Engineer: A tryptophan sits among the aromatic side chains of this site on the SEC-C motif-containing protein from Algoriella.

The target sequence is: MNCPCCSGKPYENCCEPFHLAKENPENPEQLMRSRYTAFAKVLTDYLVETTHFSTQKLHDAKDIENWAKSNKWLKLEIVFAKDDKVRFRAFYQDQKGDIYEHDELSTFKKENGKWFYLDGEFY

The starting minibinder is: LREFLEMLEKVGNPEFYEQFEKFKGKKYKTSTEKLEAVYELADKIAKAGHEKLANLFKLYFLPFF

Predicted structure:
Amino acid sequence: MNCPCCSGKPYENCCEPFHLAKENPENPEQLMRSRYTAFAKVLTDYLVETTHFSTQKLHDAKDIENWAKSNKWLKLEIVFAKDDKVRFRAFYQDQKGDIYEHDELSTFKKENGKWFYLDGEFY
Amino acid sequence: LREFLEMLEKVGNPEFYEQFEKFKGKKYKTSTEKLEAVYELADKIAKAGHEKLANLFKLYFLPFF
């Protein structure tokens, strides 16, 4: 089945190796795609673990779980990915059927050879 | 979002409405800034005995990407 991140690849050939800790994302775009897919699959531990330590304590696992499972995850669009930044749009639907667009320029940080989500700017 | 707004109106607390309008009126540039603001207001609502409203607020306004 196609990966929820909309890469056009099957999940097992796209984000699953990262979620199973068999591989690490090679760049911020792969990390962002794997994090979006983790929201869609409610992989809460992955989302906490891939958040940079400096901002991680603001990312409560229970609140992430509630948010992820309360929405239907419709689409991810990567606007661009360059250096430590990814601009993306995420589309999701709440339980009342309302559709939301989240437009963010995310900054990532590499620590000890691994990429982490650091923070985002809203558009 | 409608679910949160409906409960906010049903609770009918002018202070919560004022605080929410103040929250909405601010421009949060970064995820960190918005997370801090959401948790601050959610905590105030929960401490006033309205945990369901606080949880709905978090559900719609926490920016976890």

How do they meet?

Analyst: Every structure and outcome here is computed, and none is measured. That tryptophan, target W67, touches the binder's terminal F64 and F65. The binder's third helix lies against target L58, D63, D119 and F122.

Engineer: Is binding lost with the binder substitutions Y28F+S31V?

Analyst: No, a gain is predicted, and this becomes the reference, the design that further substitutions build on. Binder loop residue 28 now rests against target F122, which it only grazed before. In the third helix, V31 keeps the backbone hydrogen bond to target G120 and adds packing there, though the bond to target D119 goes. Closer nonpolar contact may explain the gain.

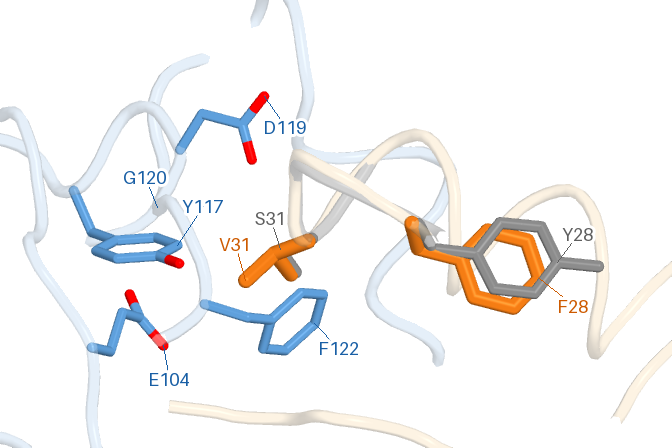
Binder S31V and Y28F near target G120 and F122, with old side chains gray, new ones orange and target residues blue. Throughout, dashed lines are the polar contacts of just the one model drawn; the description keeps to bonds found in a majority of the models.

Engineer: State how T32P+K58F+L59I alters the interaction.

Analyst: It is predicted to be greatly diminished, and the variant cannot be placed reliably. Binder T32 had hydrogen-bonded to target D119, and binder K58 had formed a salt bridge with target D63. Proline lacks both hydroxyl and backbone NH, and phenylalanine has no charge, so both anchors probably fail.

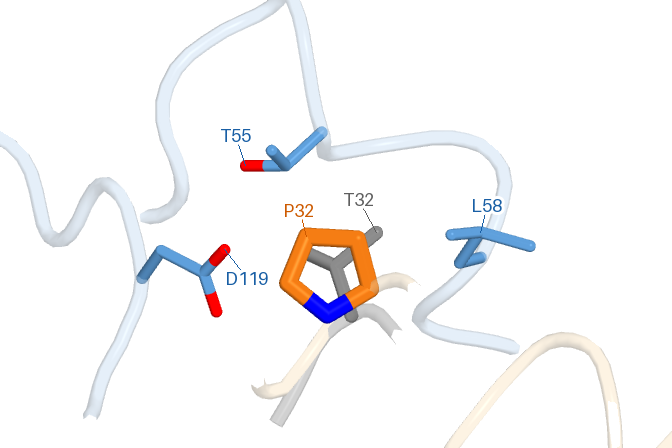
Binder T32P, laid onto the earlier design's pose, near target T55, L58 and D119.

Engineer: With Y39W+L59R+F64L, is binding tightened or loosened?

Analyst: Much loosened, by the look of the prediction. Binder L64 no longer reaches target F39 and H59, and binder W39 trades the hydrogen bond to target D63 for one to the backbone of target L58. Either could be costly. Binder R59 still touches target S70.

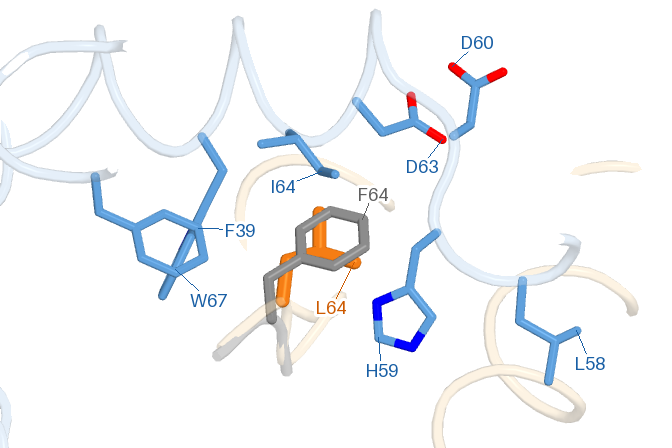
Binder F64L among target F39, H59, I64 and W67.

Engineer: Does the binder bind better with K29R+L35K+P63L?

Analyst: No, worse, as modelled. Yet binder R29 adds a salt bridge to target E121, and binder L63 adds target W67 and H102. Binder K35 swaps packing against target H59 for a hydrogen bond. Partly burying its charge may hurt, but the contacts don't settle it.

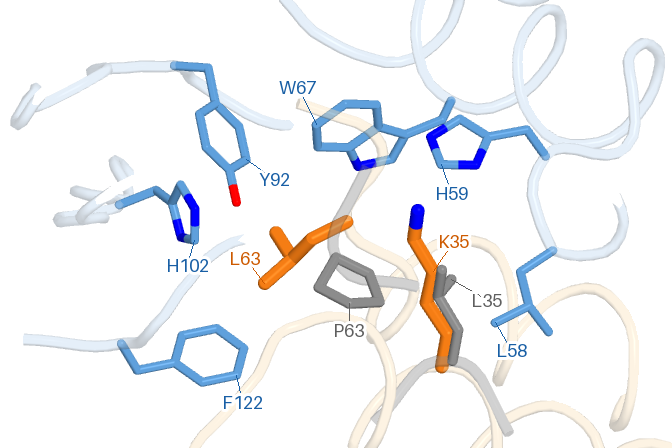
Binder P63L and L35K near target L58, H59, W67 and H102.

Engineer: Would Q19R+K34L+P63R strengthen the grip?

Analyst: No, predicted binding stays roughly where it was, so the reference stands. Binder R19 makes no lasting contact, and L34 touches target F122 as lysine did. Binder residue 63 shifts from target F122 to W67, while the salt bridge from binder R2 to target D98 disappears.

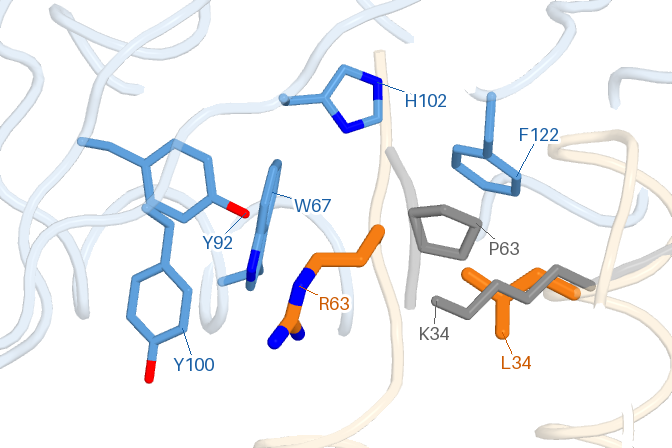
Binder P63R and K34L near target W67, Y100 and F122.

Engineer: Is binding lost with G25A+K34L+P63R?

Analyst: No, it's predicted to be preserved, and the reference stays. Binder A25, in the second helix, has no stable target partner, and the other substitutions behave as in the previous round.

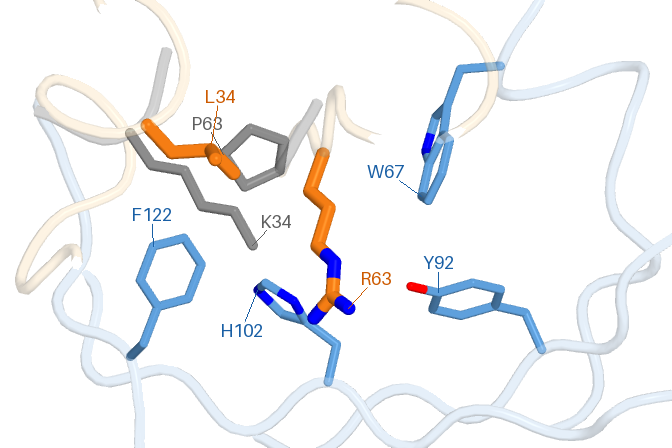
Binder P63R and K34L near target W67, H102 and F122.

Engineer: How does F28K+T32A+Y39K alter the interaction?

Analyst: The computed interaction is sharply diminished. Binder K28 hardly meets target F122, A32 keeps only its backbone bond to target D119, and K39 lets go of target D63. Each loss could contribute.

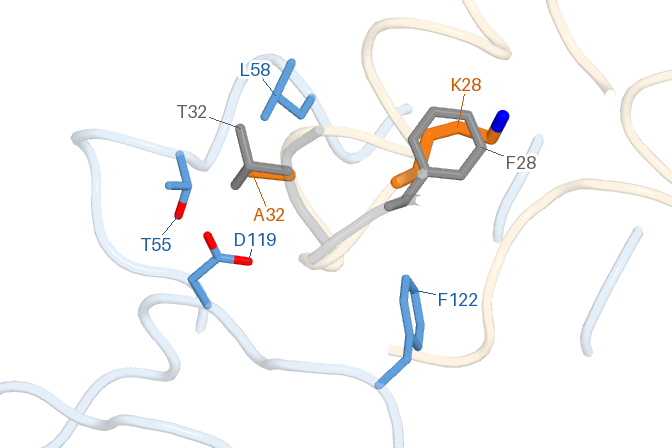
Binder T32A and F28K near target D119 and F122.

Engineer: With L35N+L62A+P63R, is binding tightened or loosened?

Analyst: Tightened, the prediction suggests, making this the reference. Binder N35 replaces packing against target L58 and H59 with a hydrogen bond to that leucine's backbone. In the binder's tail, A62 leaves target D63, while R63 spans target W67, H102 and F122. Earlier this arginine reached only W67, so a smaller neighbour may let it settle.

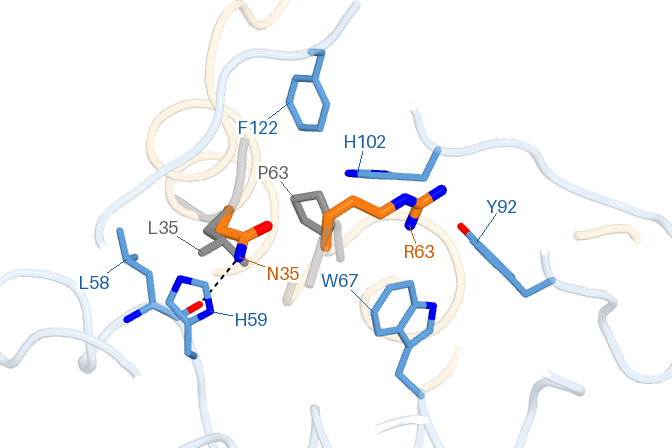
Binder P63R and L35N near target L58, W67, H102 and F122.

Engineer: Does it bind better with Y39R+Y60N+F65Y?

Analyst: No, far worse in the prediction. Binder R39 abandons target L58, D60 and D63 for the backbone of target K57. Binder Y65 hydrogen-bonds to target Y92 but loses target F39 and A90, so its hydroxyl may suit this largely nonpolar pocket poorly. Binder Y60 had little contact to lose.

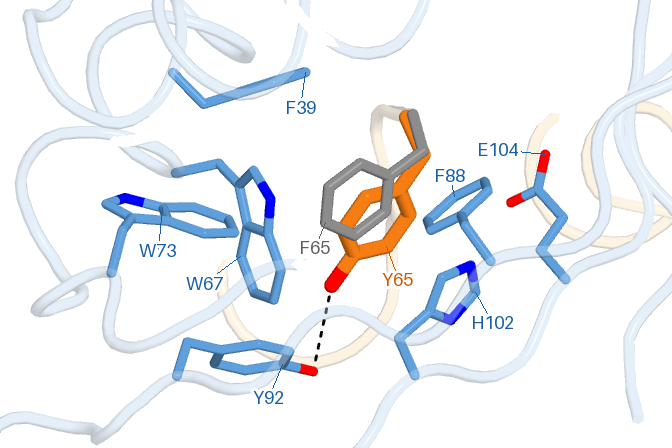
Binder F65Y among target F39, W73, F88 and Y92.

Engineer: Would T32Y+K58R+L59M strengthen the grip?

Analyst: No, it is expected to weaken it greatly. Binder Y32 gains target T55 but loses the side-chain hydrogen bond to target D119, a plausible cause. In the binder's fourth helix, R58 retains the salt bridge, while M59 moves from target W67 and S70 to N66.

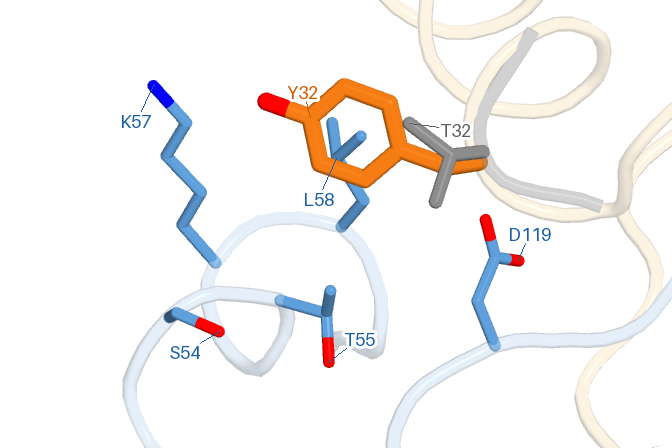
Binder T32Y near target T55, L58 and D119.

Engineer: Is binding lost with T32V+A62K+F65Y?

Analyst: Yes, predicted binding declines steeply, despite a salt bridge from binder K62 to target D63. Binder V32 has threonine's shape but no hydroxyl for target D119. Binder Y65 keeps its pocket packing this time, though its backbone bond to target Y117 goes.

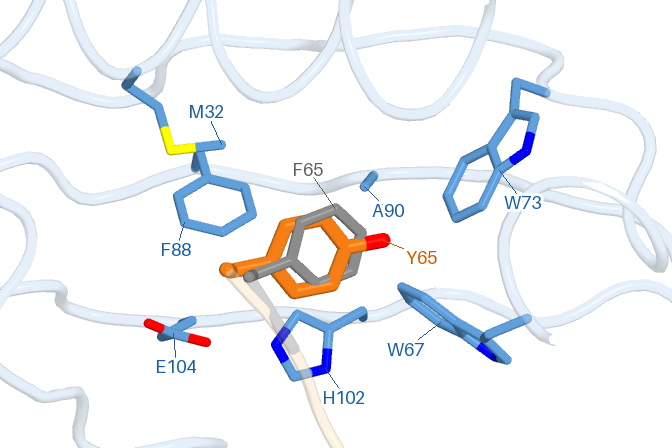
Binder F65Y among target W67, W73, F88 and A90.

Engineer: State how V31A+A62L alters the interaction.

Analyst: It is diminished, as computed. Binder A31 keeps its backbone bond to target G120 but stops packing there, and binder L62 returns to target D63. Valine's bulk may help at 31, or leucine's may hinder at 62.

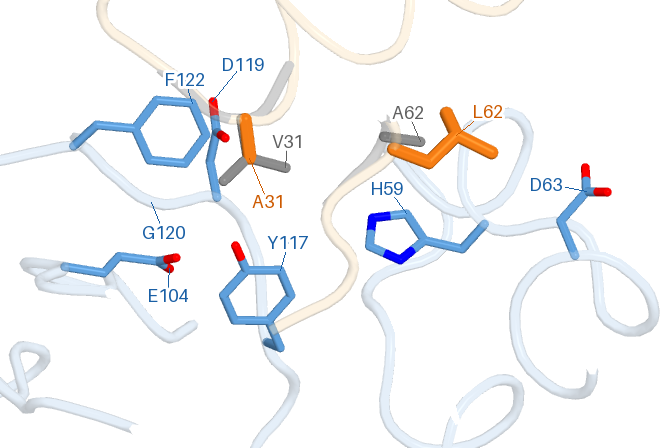
Binder V31A and A62L near target D63, G120 and F122.

Engineer: With G25A+K34L+F65L, is binding tightened or loosened?

Analyst: Tightened, going by the model, and all three enter the reference. Binder L65 occupies the aromatic pocket, though without touching target A90 or bonding to target R35. Binder L34 still meets target F122, and A25 makes no regular contact. These contacts don't explain the gain.

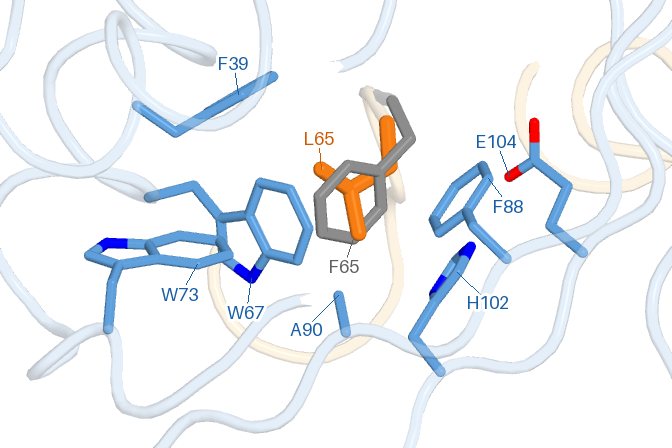
Binder F65L among target F39, W67, W73 and F88.

Engineer: Does it bind better with F28L+N35Y?

Analyst: No, it is predicted to bind far worse. Binder residue 28 only brushes target F122 either way. Binder Y35 lies against target L58 and H59 without asparagine's hydrogen bond, and binder E36 and Y39 both lose target L58. The large ring may crowd them away.

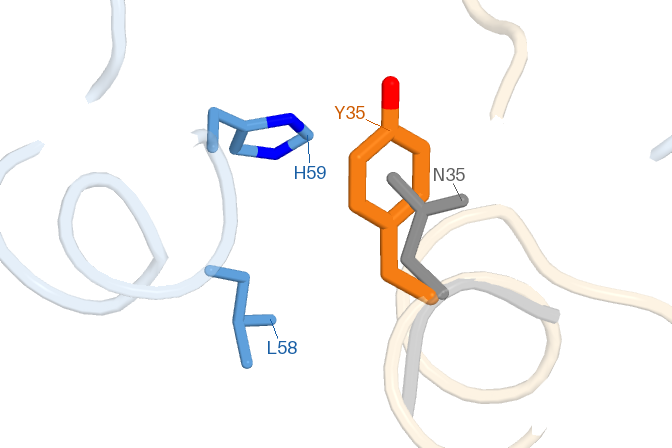
Binder N35Y beside target L58 and H59.

Engineer: Would T32M+L34Y strengthen the grip?

Analyst: No, the modelled grip is much weaker. Binder Y34 still touches target F122. Binder M32 adds packing against target T55 and D119 but lacks the hydroxyl bond, and binder N35 loses its bond to target L58. Nonpolar contact seems a poor substitute beside the aspartate.

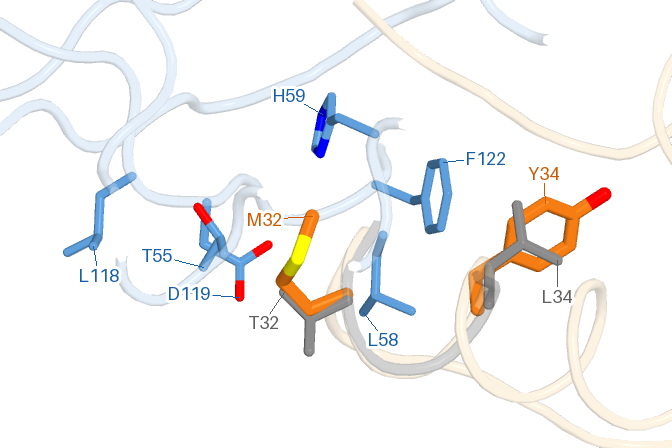
Binder T32M and L34Y near target T55, D119 and F122.

Engineer: Is binding lost with E36Q+R63K+F64L?

Analyst: Yes, a large decline is predicted. Binder Q36 slips off target L58, K63 loses target W67, and L64 loses target F39 and the backbone bond to target R35. The flat groups of arginine and phenylalanine may fit these aromatic surfaces better.

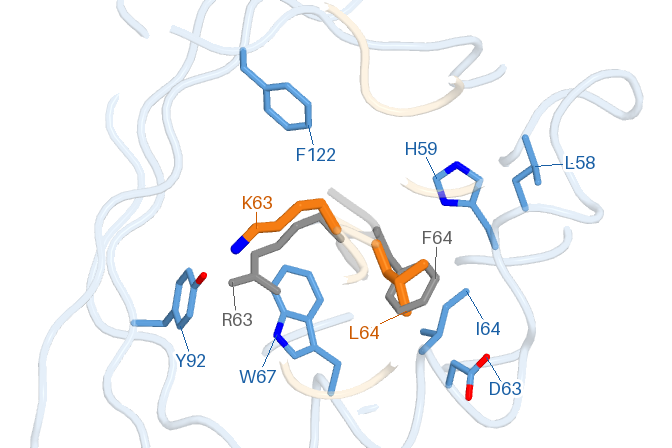
Binder F64L and R63K near target H59, I64, W67 and F122.

Engineer: Which design comes out best?

Analyst: The one carrying G25A+Y28F+S31V+K34L+L35N+L62A+P63R+F65L, predicted to bind far better than the start, with a confidently modelled interface.

Its sequence is: LREFLEMLEKVGNPEFYEQFEKFKAKKFKTVTELNEAVYELADKIAKAGHEKLANLFKLYFARFL

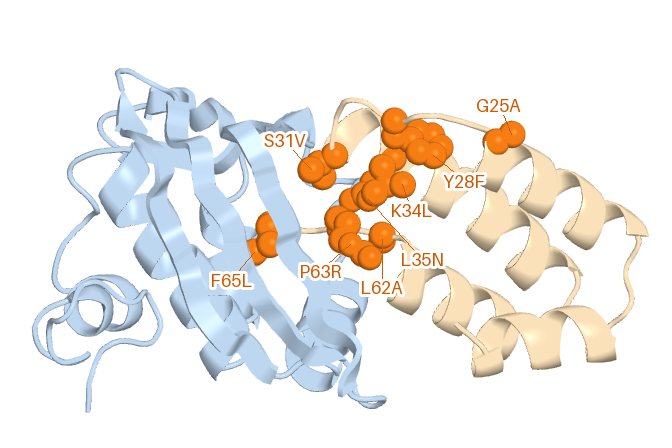
The final complex, with the target pale blue, the binder pale orange and side chains that differ from the start as orange spheres.

Engineer: What does this target want from a binder?

Analyst: Substitutions always came in groups, so individual preferences are inferences. Around target W67, the predictions favor a binder tail with small A62, arginine at 63, phenylalanine at 64 and a nonpolar leucine or phenylalanine at 65.

Along the binder's third helix, they favor V31 against target G120 and F122, T32's hydroxyl for target D119, N35 for the backbone of target L58, and Y39 for target D60 and D63. Binder K58 supplies a positive charge for that same D63.

They disfavor designs that replace binder T32, Y39 or F64, put lysine or tyrosine at 35, or put tyrosine at 65, even when new contacts appear.